Designing a minibinder against SoxY

The target is the thiosulfate oxidation carrier protein SoxY from Paracoccaceae.

Target sequence: MELTRRRTLALGAAALTVTLLPIPASAAVDAQELVERYTGGVNPGEGPLQLTAPAVAENGSAVAIEVACPGARSIRILAPANPTPDVCAVHFGPLAGEERLSTRIRMADTMDLIALAEMDDGSFVQATARVSVTVGGCR

Starting binder: MSLKEELEKNGFEPEIVGDPDDLTLRIRKKNKDGKLTVAFMIEKKKDESPEIYLDEVEDFENIFDLLADIILRIKKELQ

Predicted structure:
């Protein structure tokens, strides 16, 4: 009764055979694999990246967030439990003034948001923020 | 109430360039010398997330309020 072959059933196609092992994450994307897709396999470290988000969002259709990272070339926002986990990326030109973006994003469910910054030296920095969503932003 | 109309009300000059599968929304504003510069640009390829390019951002707070709405509407309109 091994779950590895049964993961194909959890993609929403035919999840009719549930094993006795711990319940796998239903629609959640592996956050590490998602991050590695954008770093090309480099493990992000800690750094000056700040991800600001509310602890609770009553309506997931427009959740206000802010990302800031001094010295970043770009910052990407990932929402692993969204139908499309790659939310957006911001790139900073030489005249941008600050390496900062305030925006509103759609969150389909409660999740740990991930901000991923590519630094000027080519290294990567990661930050996360947990947001509890009362009404998902799908509808 | 189009996205274009909202941007124009806030002193921006939006322009859509490219083709249906690789659209660029270029948003310009006049600087102090009266020259149009790119305040920010959003690139949207079919089935990909928006890529936002920020440069010459003089009115920082006002641009962020507009940008938040633009990102949500671009994702909605280009699904």
């Amino acid at each position: 009764m091994e779950l590895t072959r049964r993961r194909t059933l959890a993609l929403g196609a035919a999840a009719l055979t549930v094993t006795l092992l711990p319940i796998p994450a239903s629609a959640a994307v592996d956050a590490q694999e998602l991050v590695e897709r954008y770093t090309g396999g480099v493990n992000p470290g800690e750094g000056p990246l700040q991800l600001t988000a509310p602890a609770v969002a009553e309506n997931g259709s427009a959740v206000a967030i802010e990302v800031a990272c001094p010295g970043a070339r770009s910052i990407r926002i990932l929402a692993p439990a969204n139908p499309t986990p790659d939310v957006c990326a911001v790139h900073f030109g030489p005249l941008a003034g600050e390496e900062r973006l305030s925006t509103r994003i759609r969150m389909a469910d409660t999740m740990d948001l991930i901000a991923l910054a590519e630094m000027d030296d080519g290294s990567f920095v990661q930050a996360t923020a947990r947001v509890s969503v009362t009404v998902g932003g799908c509808r | 109430m189009s996205l274009k109309e909202e941007l124009e009300k806030n002193g921006f000059e939006p322009e859509i360039v490219g083709d249906p599968d690789d659209l660029t929304l270029r948003i310009r504003k006049k600087n102090k010398d009266g020259k149009l510069t790119v305040a920010f640009m959003i690139e949207k390829k079919k089935d990909e997330s928006p890529e936002i390019y920020l440069d010459e951002v003089e009115d920082f707070e006002n641009i962020f309020d507009l940008l938040a709405d633009i990102i949500l509407r671009i994702k909605k309109e280009l699904q």

None of these binders has been made or tested, so every structure and binding effect is a prediction.

1. Problem: S49, on the binder's fourth strand, rests against target D86 and hydrogen bonds to its backbone. What does S49D do? Solution: The change is predicted to weaken binding, and the mutant has no reliable pose. Aspartate may be too bulky here, and its charge could repel target D86. The starting design remains the current lead.

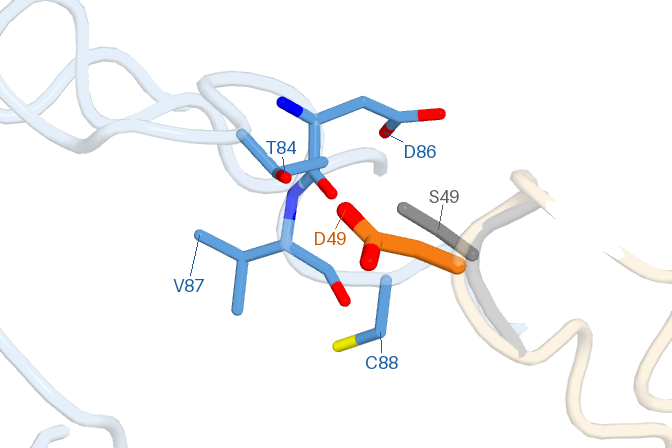
S49D overlaid on the earlier pose near target D86 and V87, with the old side chain gray, the new one orange and target residues blue. The close-ups each come from a single predicted structure, whose polar contacts are dashed; some don't hold up in repeat predictions, and the text doesn't count them.

2. Problem: How does S49N, an uncharged replacement, fare beside target D86? Solution: Predicted binding is weaker, and again no dependable pose emerges. Charge alone therefore seems an incomplete explanation, and serine's small size may matter.

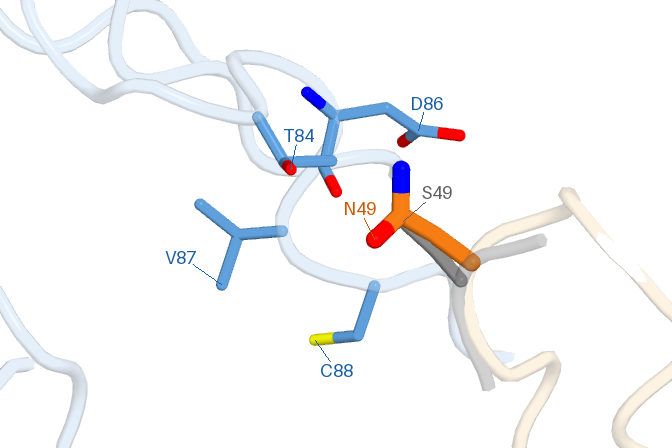
S49N overlaid on the earlier pose near target D86 and V87.

3. Problem: Binder F60 sits in a loop and has no lasting contact with the target. What follows from F60L? Solution: Predicted binding is about the same, and F60 stays. The leucine makes no lasting contact either. The pose shifts, losing the binder's bonds from S49 to target D86, D69 to target R104 and K75 to target V87, so the contacts do not explain the even result.

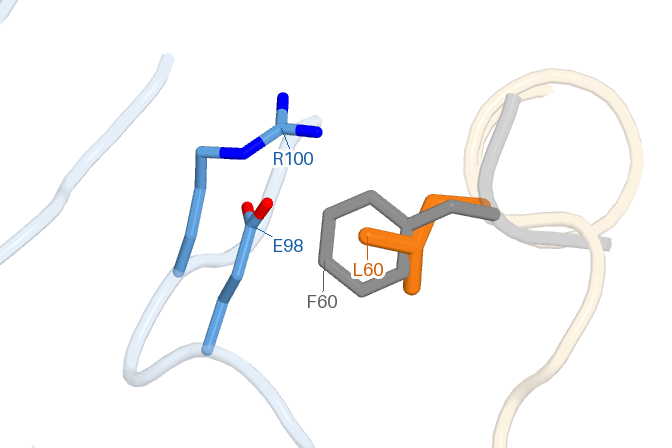
F60L near target E98 and R100, with the earlier binder overlaid on the new pose.

4. Problem: S49H puts a ring where the binder's serine meets target D86. How does binding respond? Solution: This mutant is expected to be a weaker binder and cannot be placed with confidence. Histidine can form hydrogen bonds, but probably not within the space that serine occupies.

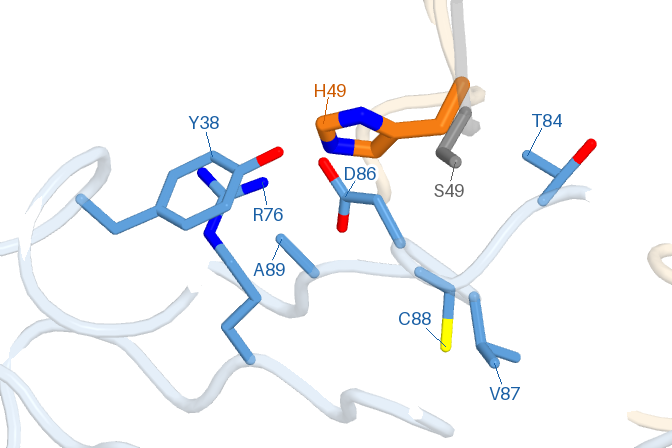
S49H among target residues including R76, D86 and V87.

5. Problem: What about S49E, which offers target D86 a longer, more flexible neighbor than the binder's serine? Solution: The change is computed to be unfavorable, with no trustworthy pose. Like the other replacements, glutamate is larger than serine, and it may add charge repulsion. S49 stays.

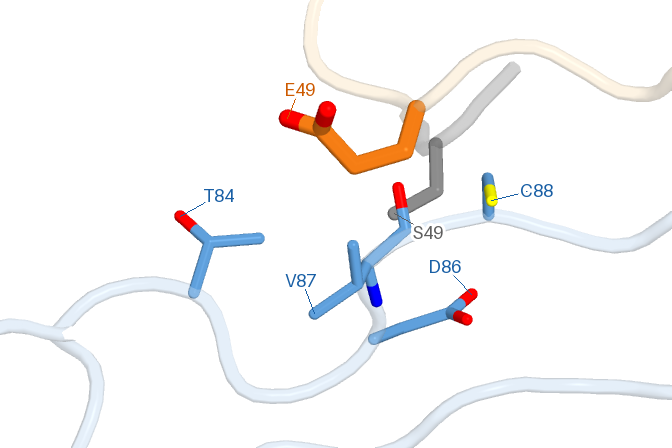
S49E beside target T84, D86, V87 and C88.

6. Problem: P50, on the same binder strand, shares a backbone hydrogen bond with target A89. What is the effect of P50I? Solution: It is predicted to strengthen binding, and the mutant becomes the current lead. I50 keeps that bond, adds a backbone bond with target V87 and packs against target C88. Isoleucine favors strands and supplies the backbone NH that proline lacks, which probably helps the two proteins pair their strands. Elsewhere, binder D47, I52 and V57 reach target T84, L101 and A96, respectively, while a few contacts lapse, including the hydrogen bond from binder S49.

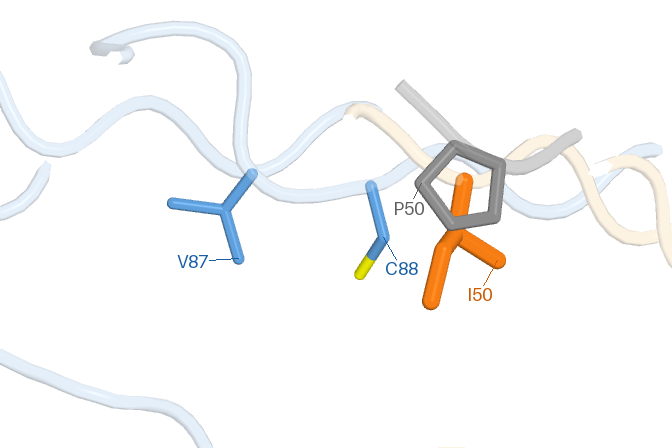
P50I beside target V87 and C88.

7. Problem: E51, also on this binder strand, forms a salt bridge with target R76 and a hydrogen bond with target H91, but lies near the like charge of target D86. How does reversing its charge with E51K play out? Solution: Predicted binding is much weaker, and no reliable pose is found. Losing the pairing with target R76 and H91 apparently outweighs any relief near D86. E51 stays.

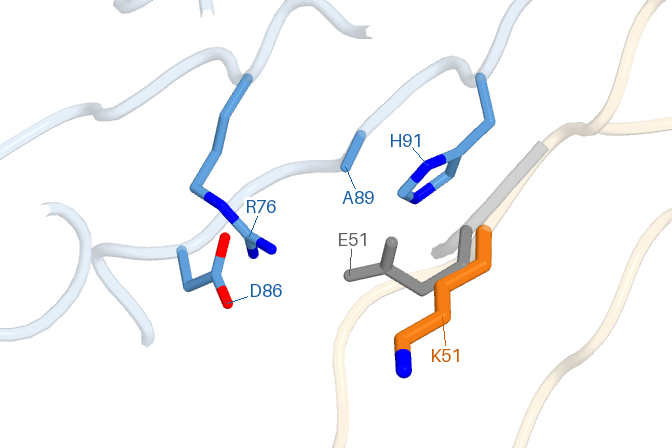
E51K with target R76, D86, A89 and H91.

8. Problem: Binder E56, in the loop after that strand, leans on target L95. What does E56P bring? Solution: The mutant is predicted to bind more tightly and becomes the current lead, carrying P50I+E56P. Proline lies against target L95 and A96, a nonpolar patch that plausibly suits its ring better than a charged side chain. Binder A68 gains hydrogen bonds with target T103 and R104, although binder D55 and V57 let go of target A96.

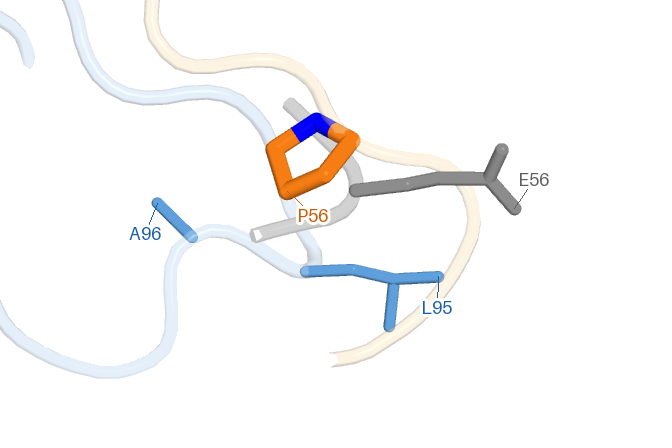
E56P beside target L95 and A96.

9. Problem: In the current lead, binder S49 simply rests against target D86. What happens with S49P? Solution: The change is predicted to weaken binding greatly, leaving the pose uncertain, and is dropped. Proline may distort the strand as it meets the target. With the serine's hydrogen bond already gone, a small, adaptable residue seems to be what this position needs.

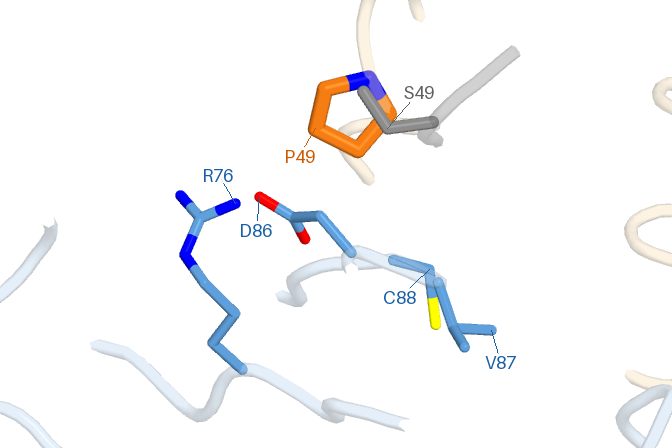
S49P near target R76, D86, V87 and C88.

10. Problem: The backbone of binder A68, in a loop ahead of the second helix, hydrogen bonds with target T103 and R104. How does A68P compare? Solution: This mutant is expected to be a much stronger binder, and P50I+E56P+A68P becomes the current lead. P68 makes the same bonds, so the contacts do not explain the gain. One possibility is that proline holds the loop in a shape that already fits the target.

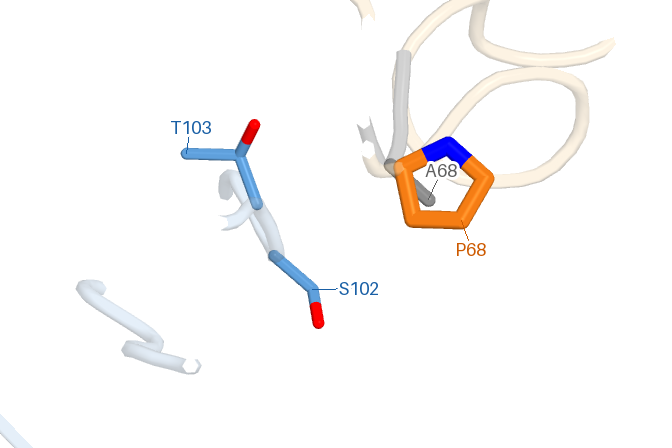
A68P beside target S102 and T103.

11. Problem: Binder F60 still has no persistent contact with the target. What does the polar change F60Q do? Solution: Predicted binding is essentially unchanged, and F60 is kept. Glutamine also stays clear of the target, suggesting that this side chain contributes little to the interface.

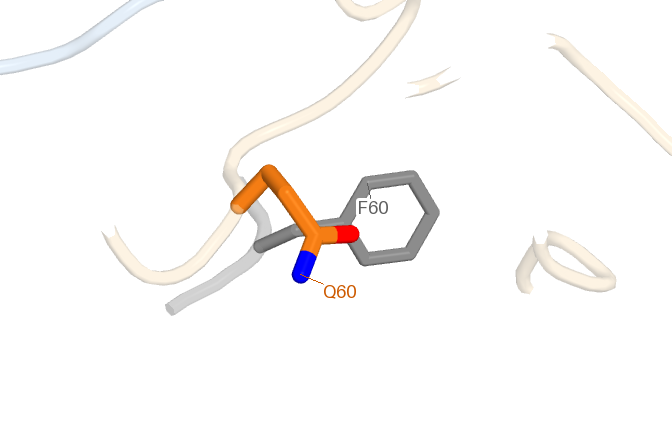
F60Q, with no target residue close enough to be drawn.

12. Problem: V57, in the binder loop that follows the strand, only grazes target L95. What comes of V57G? Solution: The change is computed to be strongly unfavorable and is set aside. G57 gains a backbone hydrogen bond with target L95, and a few contacts appear elsewhere. However, binder P56 loses its packing on L95, and binder F64 leaves target V90 and L101. Glycine probably loosens the loop that positions those side chains.

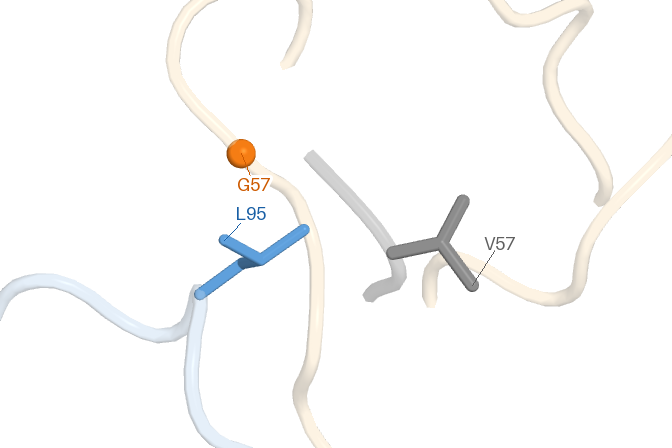
V57G near target L95, with the earlier binder overlaid on the new pose.

13. Problem: K75, on the binder's second helix, has no steady target partner in the current lead. What is the result of K75M? Solution: The mutant is predicted to bind far more weakly, so K75 stays. Methionine just brushes target R104, but the pose shifts, and binder F64 moves from target V90, L101 and T103 to A96 and G97. Losing that packing may account for the drop, though why the change moves the binder is unclear.

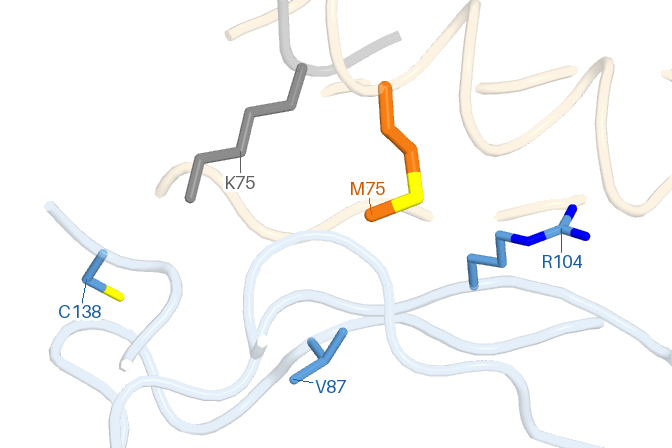
K75M with target V87, R104 and C138.

14. Problem: The loop residue F64 of the binder lies against target V90, L101 and T103. How does F64N affect binding? Solution: Predicted binding is weaker, and the change is not kept. Asparagine hydrogen bonds to the backbone of target A96, E98 and R100 instead. These polar contacts probably cannot repay the loss of an aromatic ring covering a largely nonpolar surface.

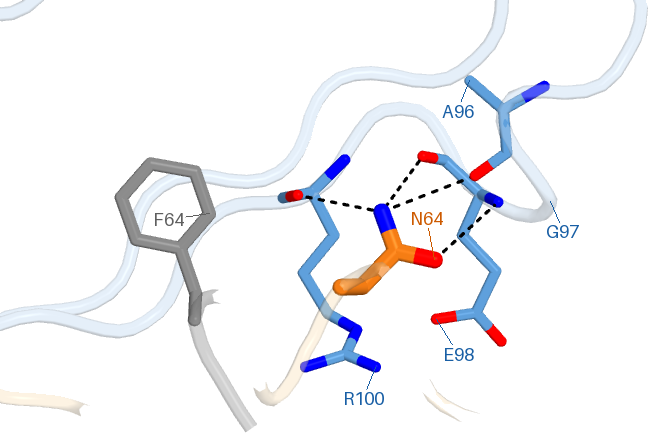
F64N near target A96, G97, E98 and R100, with the earlier binder overlaid on the new pose.

15. Problem: Binder D69, next to P68, forms a salt bridge with target R104. What does D69G do? Solution: It is predicted to weaken binding, so D69 is retained. Glycine makes no lasting contact, and binder F64 slips off target V90. The lost charge pair and a more mobile loop could both contribute.

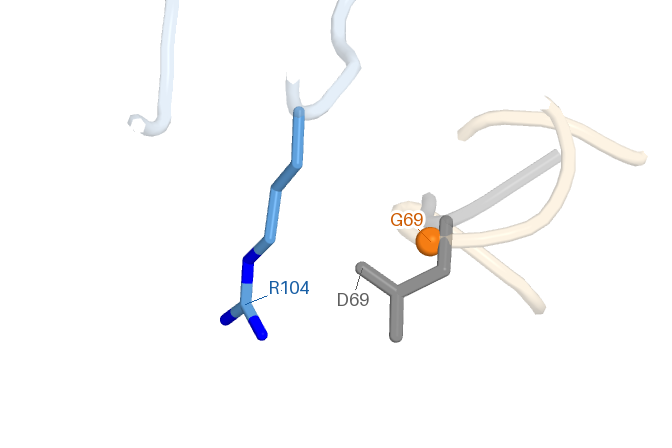
D69G beside target R104.

16. Problem: Binder E51 still pairs with target R76 and H91, close to D86. How does E51K fare now that the current lead includes P56 and P68? Solution: It is again computed to be highly unfavorable, with no dependable pose. The prolines apparently cannot make up for the glutamate's interactions.

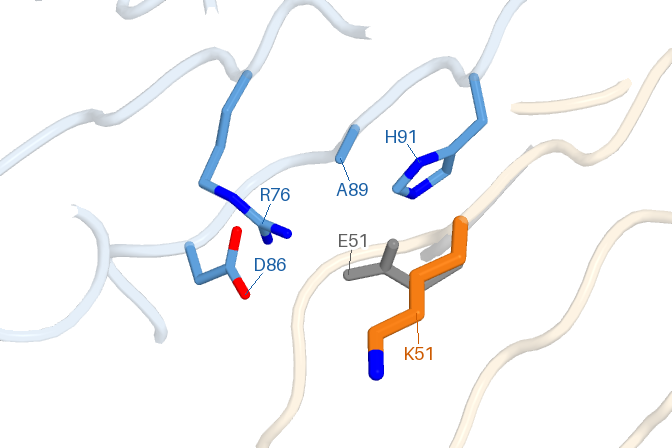
E51K overlaid on the earlier pose with target R76, D86 and H91.

17. Problem: E51V replaces the same binder glutamate with a neutral, strand-favoring residue opposite target R76 and H91. What is the outcome? Solution: The mutant is expected to be a far weaker binder, and its placement is uncertain. Valine brings no positive charge, so the likely cost it shares with lysine is the missing salt bridge and hydrogen bond.

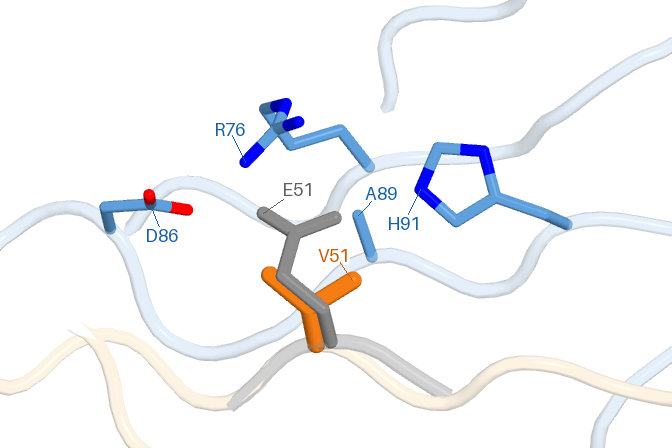
E51V overlaid on the earlier pose with target R76, A89 and H91.

18. Problem: L54, at the end of the binder strand, packs against target V90 and F92 and shares backbone hydrogen bonds with target H91 and G93. What does L54H do? Solution: Predicted binding barely differs, and L54 stays. Histidine preserves the backbone bonds while trading the leucine's packing for contact with target A96. The strand pairing may matter more here than the particular side chain.

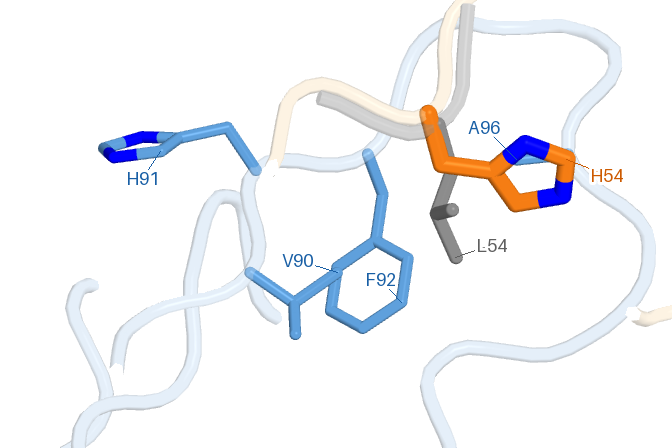
L54H with target V90, H91, F92 and A96.

19. Problem: How does E51R, with its long, positive side chain, compare with the binder glutamate that engages target R76 and H91? Solution: The mutant is predicted to bind much more weakly and has no reliable pose. Arginine could in principle reach target D86, but it gives up the salt bridge with R76 and may repel that residue. E51 stays.

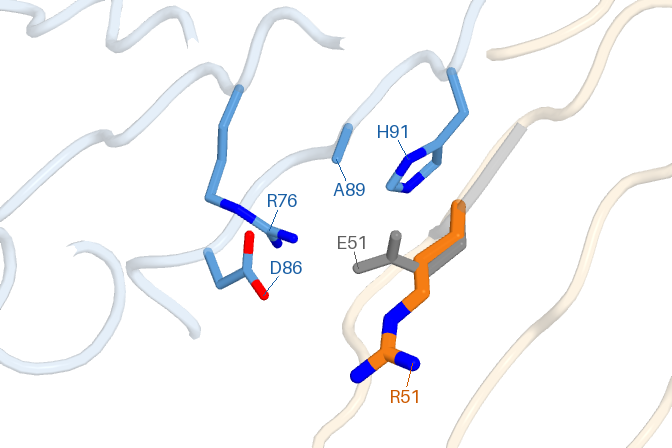
E51R overlaid on the earlier pose with target R76, D86 and H91.

The best design overall carries P50I+E56P+A68P. It is predicted to bind much more tightly than the starting design, and its interface is modelled with confidence.

Final binder: MSLKEELEKNGFEPEIVGDPDDLTLRIRKKNKDGKLTVAFMIEKKKDESIEIYLDPVEDFENIFDLLPDIILRIKKELQ

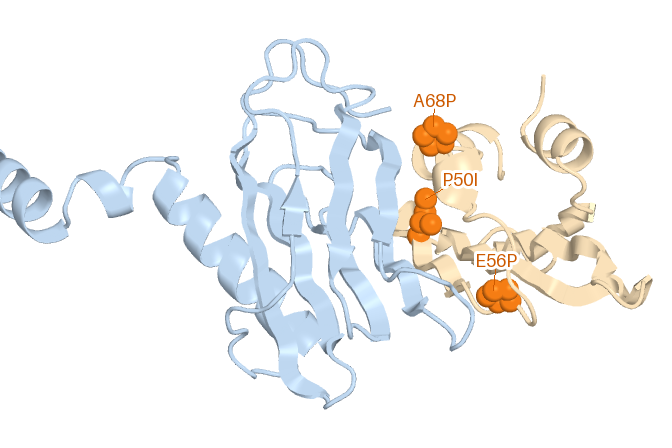
The whole final complex, with the target pale blue, the binder pale orange and the side chains that differ from the start as orange spheres.

Against SoxY, the predictions favor a binder strand, here residues 50 to 54, that pairs its backbone with target A89, H91 and G93. Along it, they favor a small serine at 49, a strand-forming isoleucine at 50 against target C88, and glutamate at 51 facing target R76 and H91. Binder position 54 accepts leucine or histidine.

Beyond the strand, they favor proline at binder position 56 against target L95 and A96, and at 68 beside target T103 and R104. Binder F64 supplies nonpolar cover for target V90 and L101, and binder D69 supplies the negative charge for target R104. Binder D65 also pairs with target R100, and binder I71 and L72 add packing from the helix, though none of these was varied.

The changes to avoid in the binder, by these predictions, are larger residues or proline at 49, loss of the acid at 51, glycine at 57 or 69, and a small polar residue in place of F64. Binder position 60 appears tolerant, but having little direct contact does not make a residue free to change, as the large predicted losses with V57G and K75M show.